# Fitting a helical minibinder to a GrpB family protein

An arginine stands out on this site, a positive charge on a strand with acidic side chains nearby and hydrophobic loops to either side. It belongs to the target, a GrpB family protein from Bacillota, of which the sequence here may be just one domain.

Target sequence: MHTKHIEIENYDPKWLFNFNKIKNILVAKLDGFVLDIEHVGSTAVVGLCAKPILDIDVVIKDYSNFDLIKRKLSKLGYTCEGDLGIPDRFAFCYDESKSKLFRHHLYVCPVFF

Starting binder sequence: QRKYRLNKLIRVVAELAKAAAEQAGYSEEETNALERRFYLKARENRGSERFRRKLISVLKKLKENPKNASEQLAEVEDLLDA

Computed backbone of the complex, before any changes:
């Protein structure tokens, strides 16, 4: 399946604003079970042109609470798609037609280093 | 507040490489393969200051050429071949 065509745009400060909105929601649901919520990808680099799709990592210490984290995320509309062949990076999808959040990809991953 | 930890640097460069591959017309399978190669390379070089400096260099070059997917992919491929 081809991805939706979305054009590269000049850096937009609203990407940070919208990331923080999503981060606040995630923190409220996951607080105490995750290490951090990080803005990654090209929209996280000030001044860099990017497709206006945020990339967001839920950073965990280990997999001890992974099932609980999956259940908490499911209550926000996220479904785990697995690692999709990339070890230690679990992709989550959501129904974009029902979401009011800025378009984003969500991942759960441990600290690599 | 914001800082480029090694994990974050890896994730930023990986997603930039994915975006460049998609823009260059790579199939989903080709893009996934590129991502897998990148993460394997990063794991093999865990703790390497040389690799960290190469990542920073690649990121700077990607920022200089933000709309040239072919050039961006060339920089990533050079990193993977090192």
């Amino acid at each position: 399946m081809h991805t939706k065509h979305i054009e590269i745009e000049n850096y937009d400060p609203k990407w940070l604003f919208n990331f923080n909105k999503i981060k606040n929601i995630l923190v409220a649901k996951l607080d105490g079970f995750v290490l951090d919520i990080e803005h990654v990808g090209s929209t996280a680099v000030v001044g860099l042109c990017a497709k206006p799709i945020l990339d967001i990592d839920v950073v965990i210490k280990d997999y001890s609470n992974f099932d609980l984290i999956k259940r908490k995320l499911s209550k926000l509309g996220y479904t785990c798609e697995g690692d999709l062949g990339i070890p230690d990076r679990f992709a989550f999808c959501y129904d974009e037609s029902k979401s009011k959040l800025f378009r984003h990809h969500l991942y759960v991953c441990p600290v690599f280093f | 507040q914001r800082k480029y930890r090694l994990n974050k640097l890896i994730r930023v460069v990986a997603e930039l490489a994915k975006a460049a591959a998609e823009q260059a017309g790579y199939s989903e399978e080709e893009t996934n393969a590129l991502e897998r190669r990148f993460y394997l390379k990063a794991r093999e070089n865990r703790g390497s200051e040389r690799f960290r400096r190469k990542l920073i260099s690649v990121l700077k070059k990607l920022k200089e050429n933000p709309k040239n997917a072919s050039e961006q992919l060339a920089e990533v491929e050079d990193l993977l071949d090192a």

Every structure and outcome below is computed by a prediction model, and none has been tested in the lab.

The binder has 82 residues. Its first helix lies across the target's Val40, Gly41 and Asp57, its second reaches the loop around Ile86, and its third meets Val45 and Leu48. The arginine is the target's Arg89. Each variant is built on the best design so far, called the template, and compared with it. All substitutions are in the binder.

## The flanking helices

What does Glu35→Lys do? In the binder's second helix, Glu35 rests against the target's Ile86 and forms a salt bridge with its Arg89.

Prediction: The substitution is expected to hurt, and the template stands. The model cannot place this variant on the target with confidence, so there are no new contacts to read. Replacing Arg89's negative partner with another positive charge is a plausible cause.

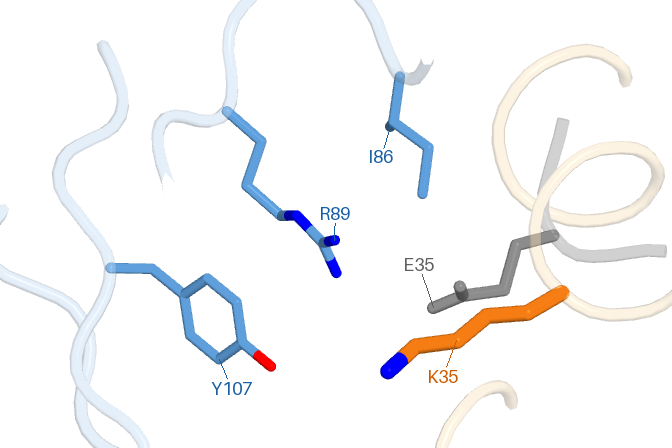
Glu35→Lys beside the target's Ile86, Arg89 and Tyr107, with the old side chain in gray, the new one in orange and target residues in blue. Here and below, any dashes link polar atoms that lie close in one sampled model; the description keeps to bonds found in a majority of the models.

How does Arg36→Thr fare together with Lys63→Gln? Arg36, in the second helix, lies against the target's Gly85, while Lys63, in the third, covers the target's Val45 and Leu48.

Prediction: This is a poorer predicted binder, again without a trustworthy docked structure, and it is dropped. Both replacements are shorter and uncharged, but the loss cannot be assigned to either alone.

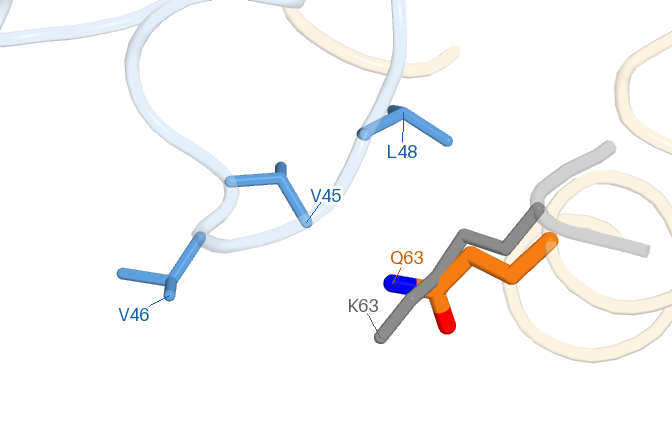
Lys63→Gln with the target's Val45, Val46 and Leu48.

What about Lys3→Glu with Lys63→Ile? Lys3, at the start of the first helix, has no consistent contact with the target, and Lys63 still lies over the target's Val45 and Leu48.

Prediction: The pair is expected to help and becomes the template. Glu3 only grazes the target's Val111, while Ile63 sits on its Val45. Nearby, the binder's Pro66 gains contact with the target's Leu48, and the binder's Lys67 with the target's Cys49. A hydrophobic side chain may suit this greasy patch better than lysine, though the charge reversal at position 3 could also contribute.

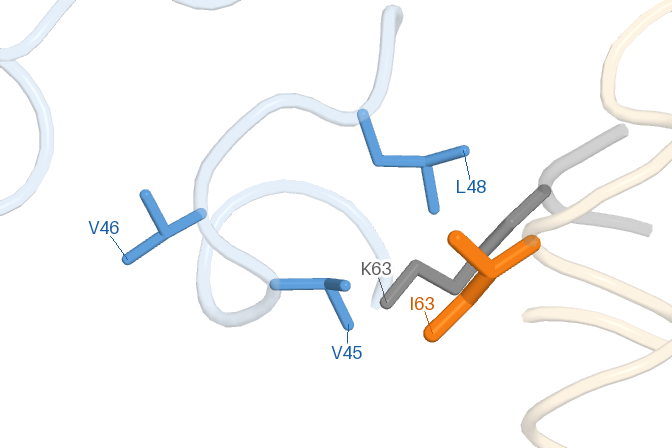
Lys63→Ile with the target's Val45, Val46 and Leu48.

## The core of the first helix

What happens with Val12→Ile and Leu16→Met? These residues sit one helical turn apart, Val12 against the target's Val40 and Leu16 against its Ser42 and Leu48.

Prediction: A better predicted binder results, and both substitutions carry forward. The new residues keep the same partners, while the binder's Tyr4 loses its packing against the target's Val111. The contacts do not explain the gain. Isoleucine's extra carbon or methionine's flexibility may give a closer fit.

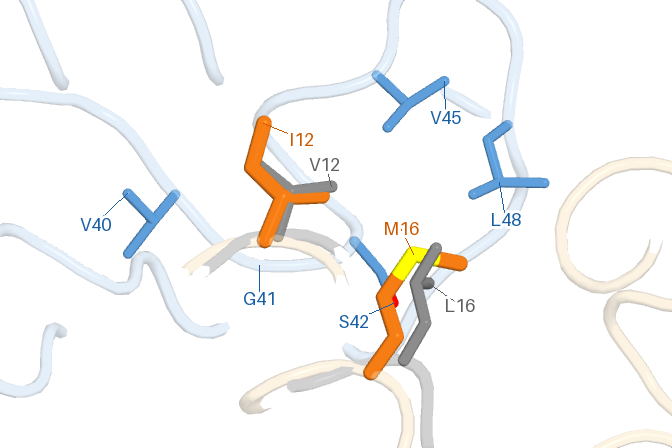
Val12→Ile and Leu16→Met with the target's Val40, Gly41, Ser42, Val45 and Leu48.

Does Lys8→Arg make a difference? In the current template, Lys8 lies along the target's Glu38.

Prediction: This substitution is expected to help, so it joins the template. Arg8 keeps the contact with Glu38 and also hydrogen bonds to the backbone of the target's His39. Lysine made such a bond in the starting design, but arginine's broad guanidinium group, with several hydrogen bond donors, may hold it more readily.

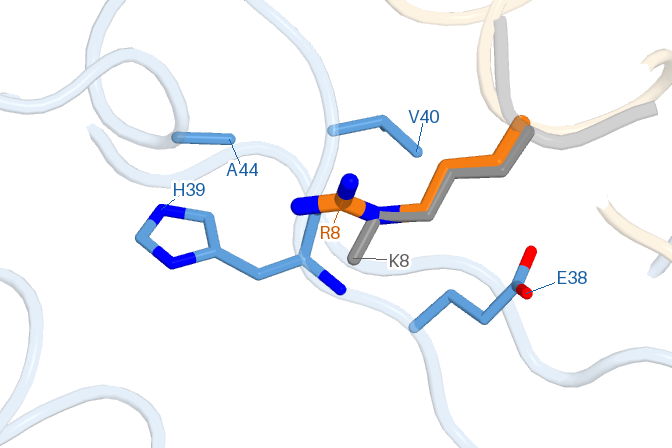
Lys8→Arg with the target's Glu38, His39, Val40 and Ala44.

What comes of Lys18→His? Further along the helix, Lys18 brings its positive charge close to the target's Arg89.

Prediction: Predicted binding is essentially unchanged, and lysine stays. His18 makes no lasting contact with the target. Removing the like charge brings no clear benefit, which suggests that any repulsion at this edge is mild.

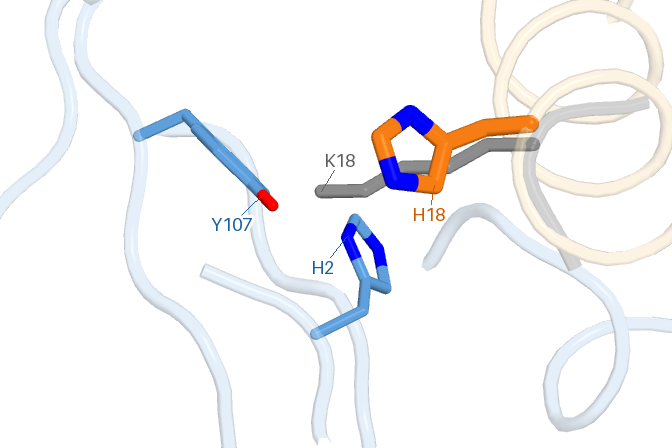
Lys18→His with the target's His2 and Tyr107.

## Along the target's strands and tail

How does the binder take Asn7→Tyr with Asn32→Phe? Asn7 touches Val111 in the target's C-terminal tail, and Asn32, in the second helix, brushes the target's Leu84 and Ile86.

Prediction: The result is a much poorer predicted binder, and neither substitution is kept. Tyr7 hydrogen bonds to the target's Asp57 and contacts its Val59, Cys109, Val111 and Phe113, while Phe32 settles on its Gly85 and Ile86. Meanwhile, the binder's Arg11 stops packing against Asp57, and its Arg8 trades packing on the target's Glu38 for a salt bridge. Tyrosine may be crowding Arg11, although Phe32 could share the blame. Added contacts need not mean a better fit.

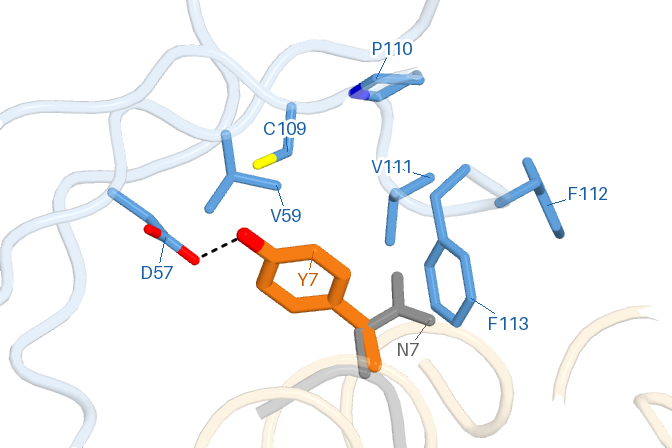
Asn7→Tyr with the target's Asp57, Val59 and Cys109 through Phe113.

What is the effect of Arg8→Tyr with Tyr39→Ile? Arg8 contacts the target's Glu38 and the backbone of its His39. The binder's Tyr39, in the second helix, leans on the target's Ile86.

Prediction: Together they are expected to hurt badly, so the template holds. Ile39 still reaches Ile86, but Tyr8 only skims the target's His39, Val40 and Ala44, without the backbone bond. The whole binder shifts: its Asn7 moves from the target's Val111 to Asp57, and its Arg11 from Asp57 to the target's Tyr107. Losing Arg8 as an anchor could explain this, though the smaller residue at 39 may matter too.

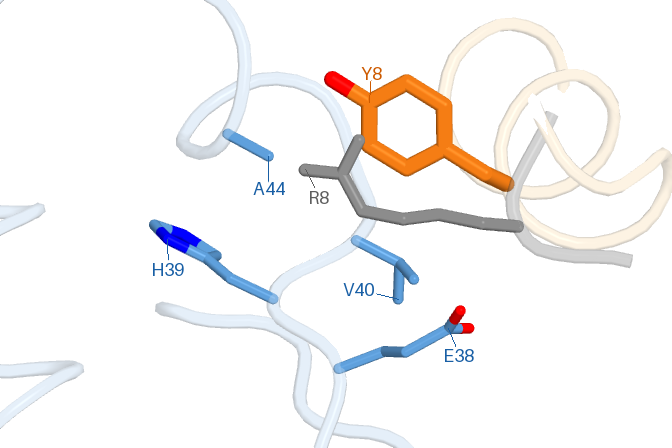
Arg8→Tyr with the target's Glu38, His39, Val40 and Ala44.

And Glu15→Arg? In the middle of the first helix, Glu15 lies over the target's Gly41, forms a salt bridge with its Arg89 and sits near the like charge of its Asp55.

Prediction: Reversing this charge makes a far poorer predicted binder, and glutamate is retained. Arg15 forms a salt bridge with Asp55 but now faces Arg89 with a positive charge. Of the two target charges, Arg89 appears to be the more important one to satisfy.

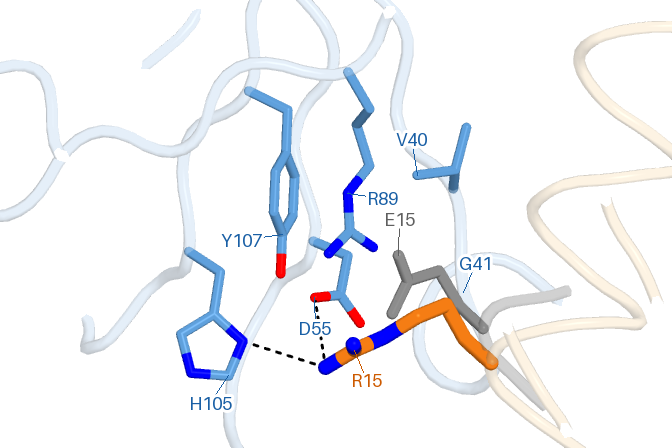
Glu15→Arg with the target's Gly41, Asp55, Arg89 and neighboring residues.

What does Asn7→Glu do on its own? The template's asparagine rests against the target's Val111.

Prediction: Glutamate here is expected to hurt and is not adopted. It makes only faint contact with the target's Phe112 and Phe113. The binder's Ile10 also loses Phe113, and its Arg36 loses a hydrogen bond to the backbone of the target's Gly85. With the tyrosine variant in mind, this hints that a compact, neutral side chain fits best beside the hydrophobic tail.

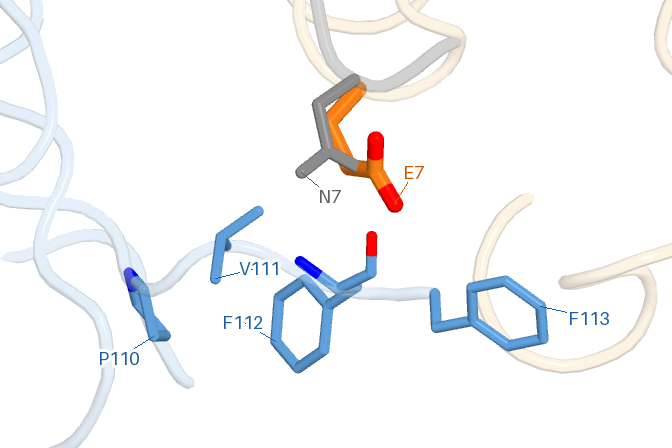
Asn7→Glu with the target's Pro110, Val111, Phe112 and Phe113.

How do Tyr4→Arg and Glu15→Tyr perform together? Tyr4 lightly touches the target's Glu38 and Val111, while Glu15 covers its Gly41 and pairs with its Arg89.

Prediction: This combination is expected to hurt a great deal and is set aside. Arg4 forms a salt bridge with the target's Asp36 and contacts its Val111, which the binder's Asn7 no longer holds. Tyr15 spreads over the target's Val40, Gly41, Asp55 and Tyr107 but offers Arg89 no negative charge. That echoes Glu15→Arg, although Arg4 cannot be ruled out as a cause.

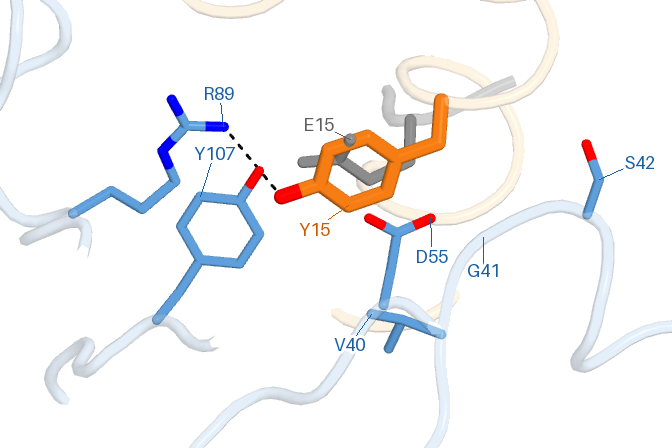
Glu15→Tyr with the target's Val40, Gly41, Ser42, Asp55, Arg89 and Tyr107.

What follows from Arg8→Ala? The arginine runs along the target's Glu38 and bonds to the backbone of its His39.

Prediction: The alanine variant is a poorer predicted binder, so Arg8 remains. Ala8 scarcely reaches the target's Glu38 and Val40, and its side chain cannot hydrogen bond. Set beside lysine and tyrosine, this suggests the position benefits from a long, positively charged donor.

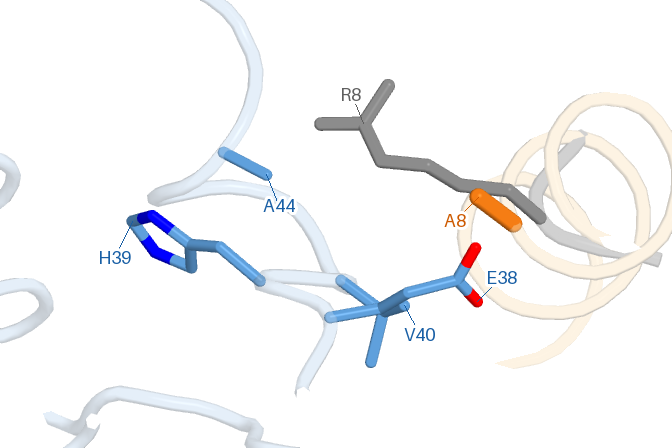
Arg8→Ala with the target's Glu38, His39, Val40 and Ala44.

## The hydrophobic patches and the charged center

What happens when Ile10→Lys accompanies Pro66→Leu? Ile10, in the first helix, contacts the target's Phe113. Pro66, in a loop after the third helix, sits on the target's Leu48 and Cys49.

Prediction: These substitutions give a much poorer predicted binder and go no further. Lys10 stays on Phe113 and adds a hydrogen bond to its backbone, while Leu66 keeps Leu48 but loses Cys49. Elsewhere, the binder's Asn7 leaves the target's Val111, and the salt bridge from the binder's Glu15 to the target's Arg89 breaks. Either a new charge by the tail or a loosened loop could be unsettling the first helix.

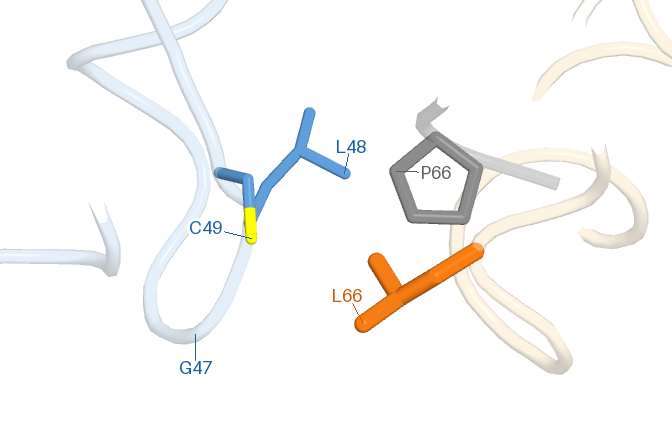
Pro66→Leu with the target's Gly47, Leu48 and Cys49.

What about Arg11→Gln alongside Glu15→Arg? Arg11 contacts the target's Val40 and Arg89 and forms a salt bridge with its Asp57. One turn away, Glu15 pairs with Arg89.

Prediction: The two are expected to hurt severely, and the template is kept. Gln11 retains only Val40. Arg15 contacts the target's Gly41 and Tyr107, with its charge near Arg89. Neither position makes a salt bridge now, a likely source of the loss. Because Glu15→Arg is so costly alone, this does not reveal how much Arg11 contributes.

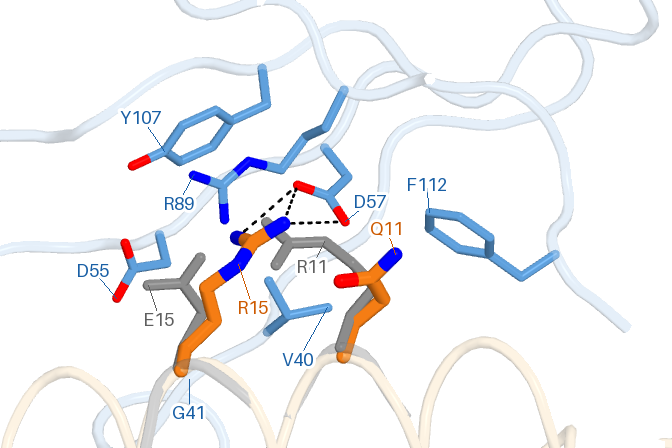
Arg11→Gln and Glu15→Arg with the target's Val40, Gly41, Asp57, Arg89 and neighboring residues.

## The rim of the interface

What does Tyr4→Ile bring? Near the start of the first helix, Tyr4 has only glancing contact with the target's Glu38 and Val111.

Prediction: Isoleucine makes a better predicted binder, which becomes the template. Ile4 itself just brushes the target's Asp36, Glu38 and Val111, so the clearer changes are elsewhere. The binder's Glu3 and Leu6 now contact the target's Phe112, and its Arg8 gains a salt bridge with Glu38. Some interactions go, including those of the binder's Ile10 with the target's Phe113 and the binder's Arg43 with the target's Asp88. Removing the bulky ring may let this end of the helix settle better.

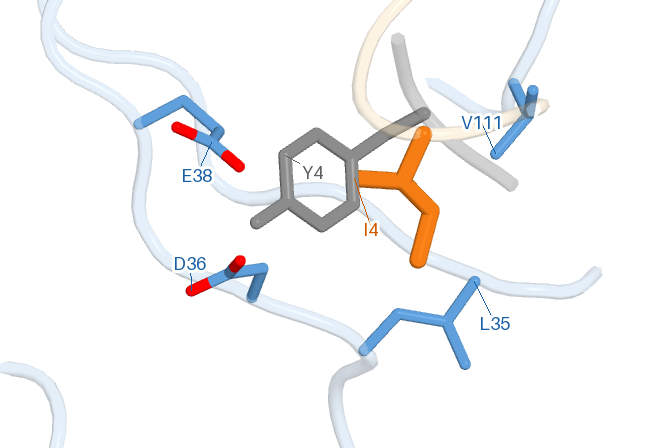
Tyr4→Ile with the target's Leu35, Asp36, Glu38 and Val111.

How does Ala19→Leu fare? Ala19 sits a turn beyond the binder's Met16 and has no regular contact with the target.

Prediction: Leucine is expected to hurt substantially, so alanine stays. Leu19 reaches the target's Ile8 and Lys51, and salt bridges form from the binder's Glu22 and Arg43 to the target's Lys51 and Asp88, respectively. However, the Phe112 contacts and the Glu38 salt bridge gained with Ile4 all vanish. Extra bulk here may lever the other end of the helix out of position.

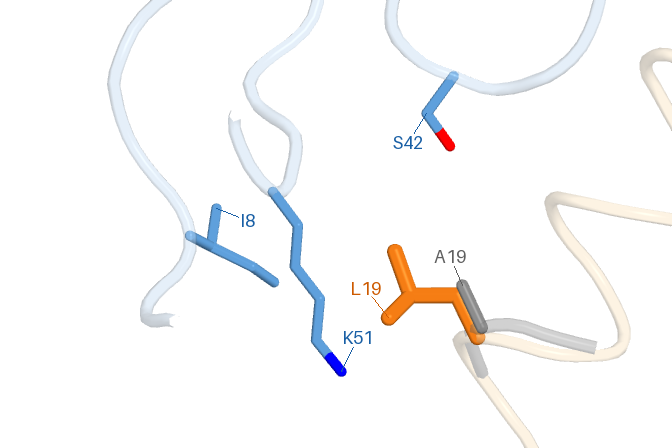
Ala19→Leu with the target's Ile8, Ser42 and Lys51.

## What this target wants

The best design carries Lys3→Glu, Tyr4→Ile, Lys8→Arg, Val12→Ile, Leu16→Met and Lys63→Ile. It is a far better predicted binder than the starting design, and its interface is modelled with confidence.

Final binder sequence: QREIRLNRLIRIVAEMAKAAAEQAGYSEEETNALERRFYLKARENRGSERFRRKLISVLKKLIENPKNASEQLAEVEDLLDA

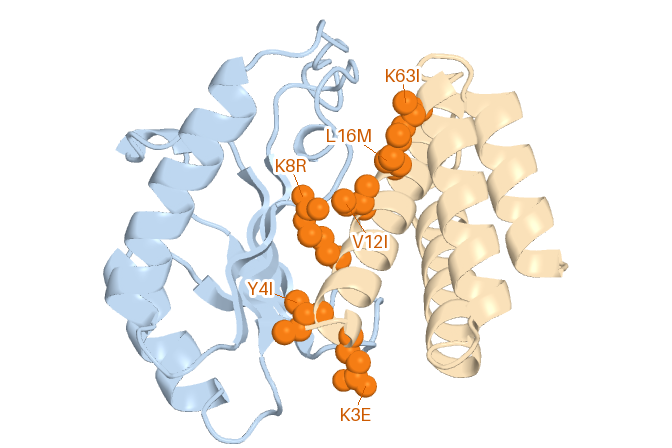
The final complex, with the target in pale blue, the binder in pale orange and side chains that differ from the start as orange spheres.

The predictions favor a first helix that matches the target's charges. Binder positions 15 and 35 do best with glutamate, both pairing with the target's Arg89. Position 8 prefers arginine, which engages the target's Glu38 and His39 backbone. The binder's Arg11 bridges to the target's Asp57, though it was never varied alone.

Around that center, the predictions favor moderately sized hydrophobic residues. The binder's Ile12, Met16 and Ile63, each introduced in a paired change, join its Pro66 in covering the target's surface from Val40 to Cys49. By the target's tail, they favor a neutral asparagine at binder position 7 and isoleucine over tyrosine at 4.

The changes to avoid, according to these models, are positive charges at 15 or 35, glutamate at 7, alanine at 8 and extra bulk at 19. Aromatic rings at 7, 8 and 15 also warrant caution, although each came with a second substitution. A larger side chain can gain new contacts and still lower predicted binding, apparently by disturbing those already in place.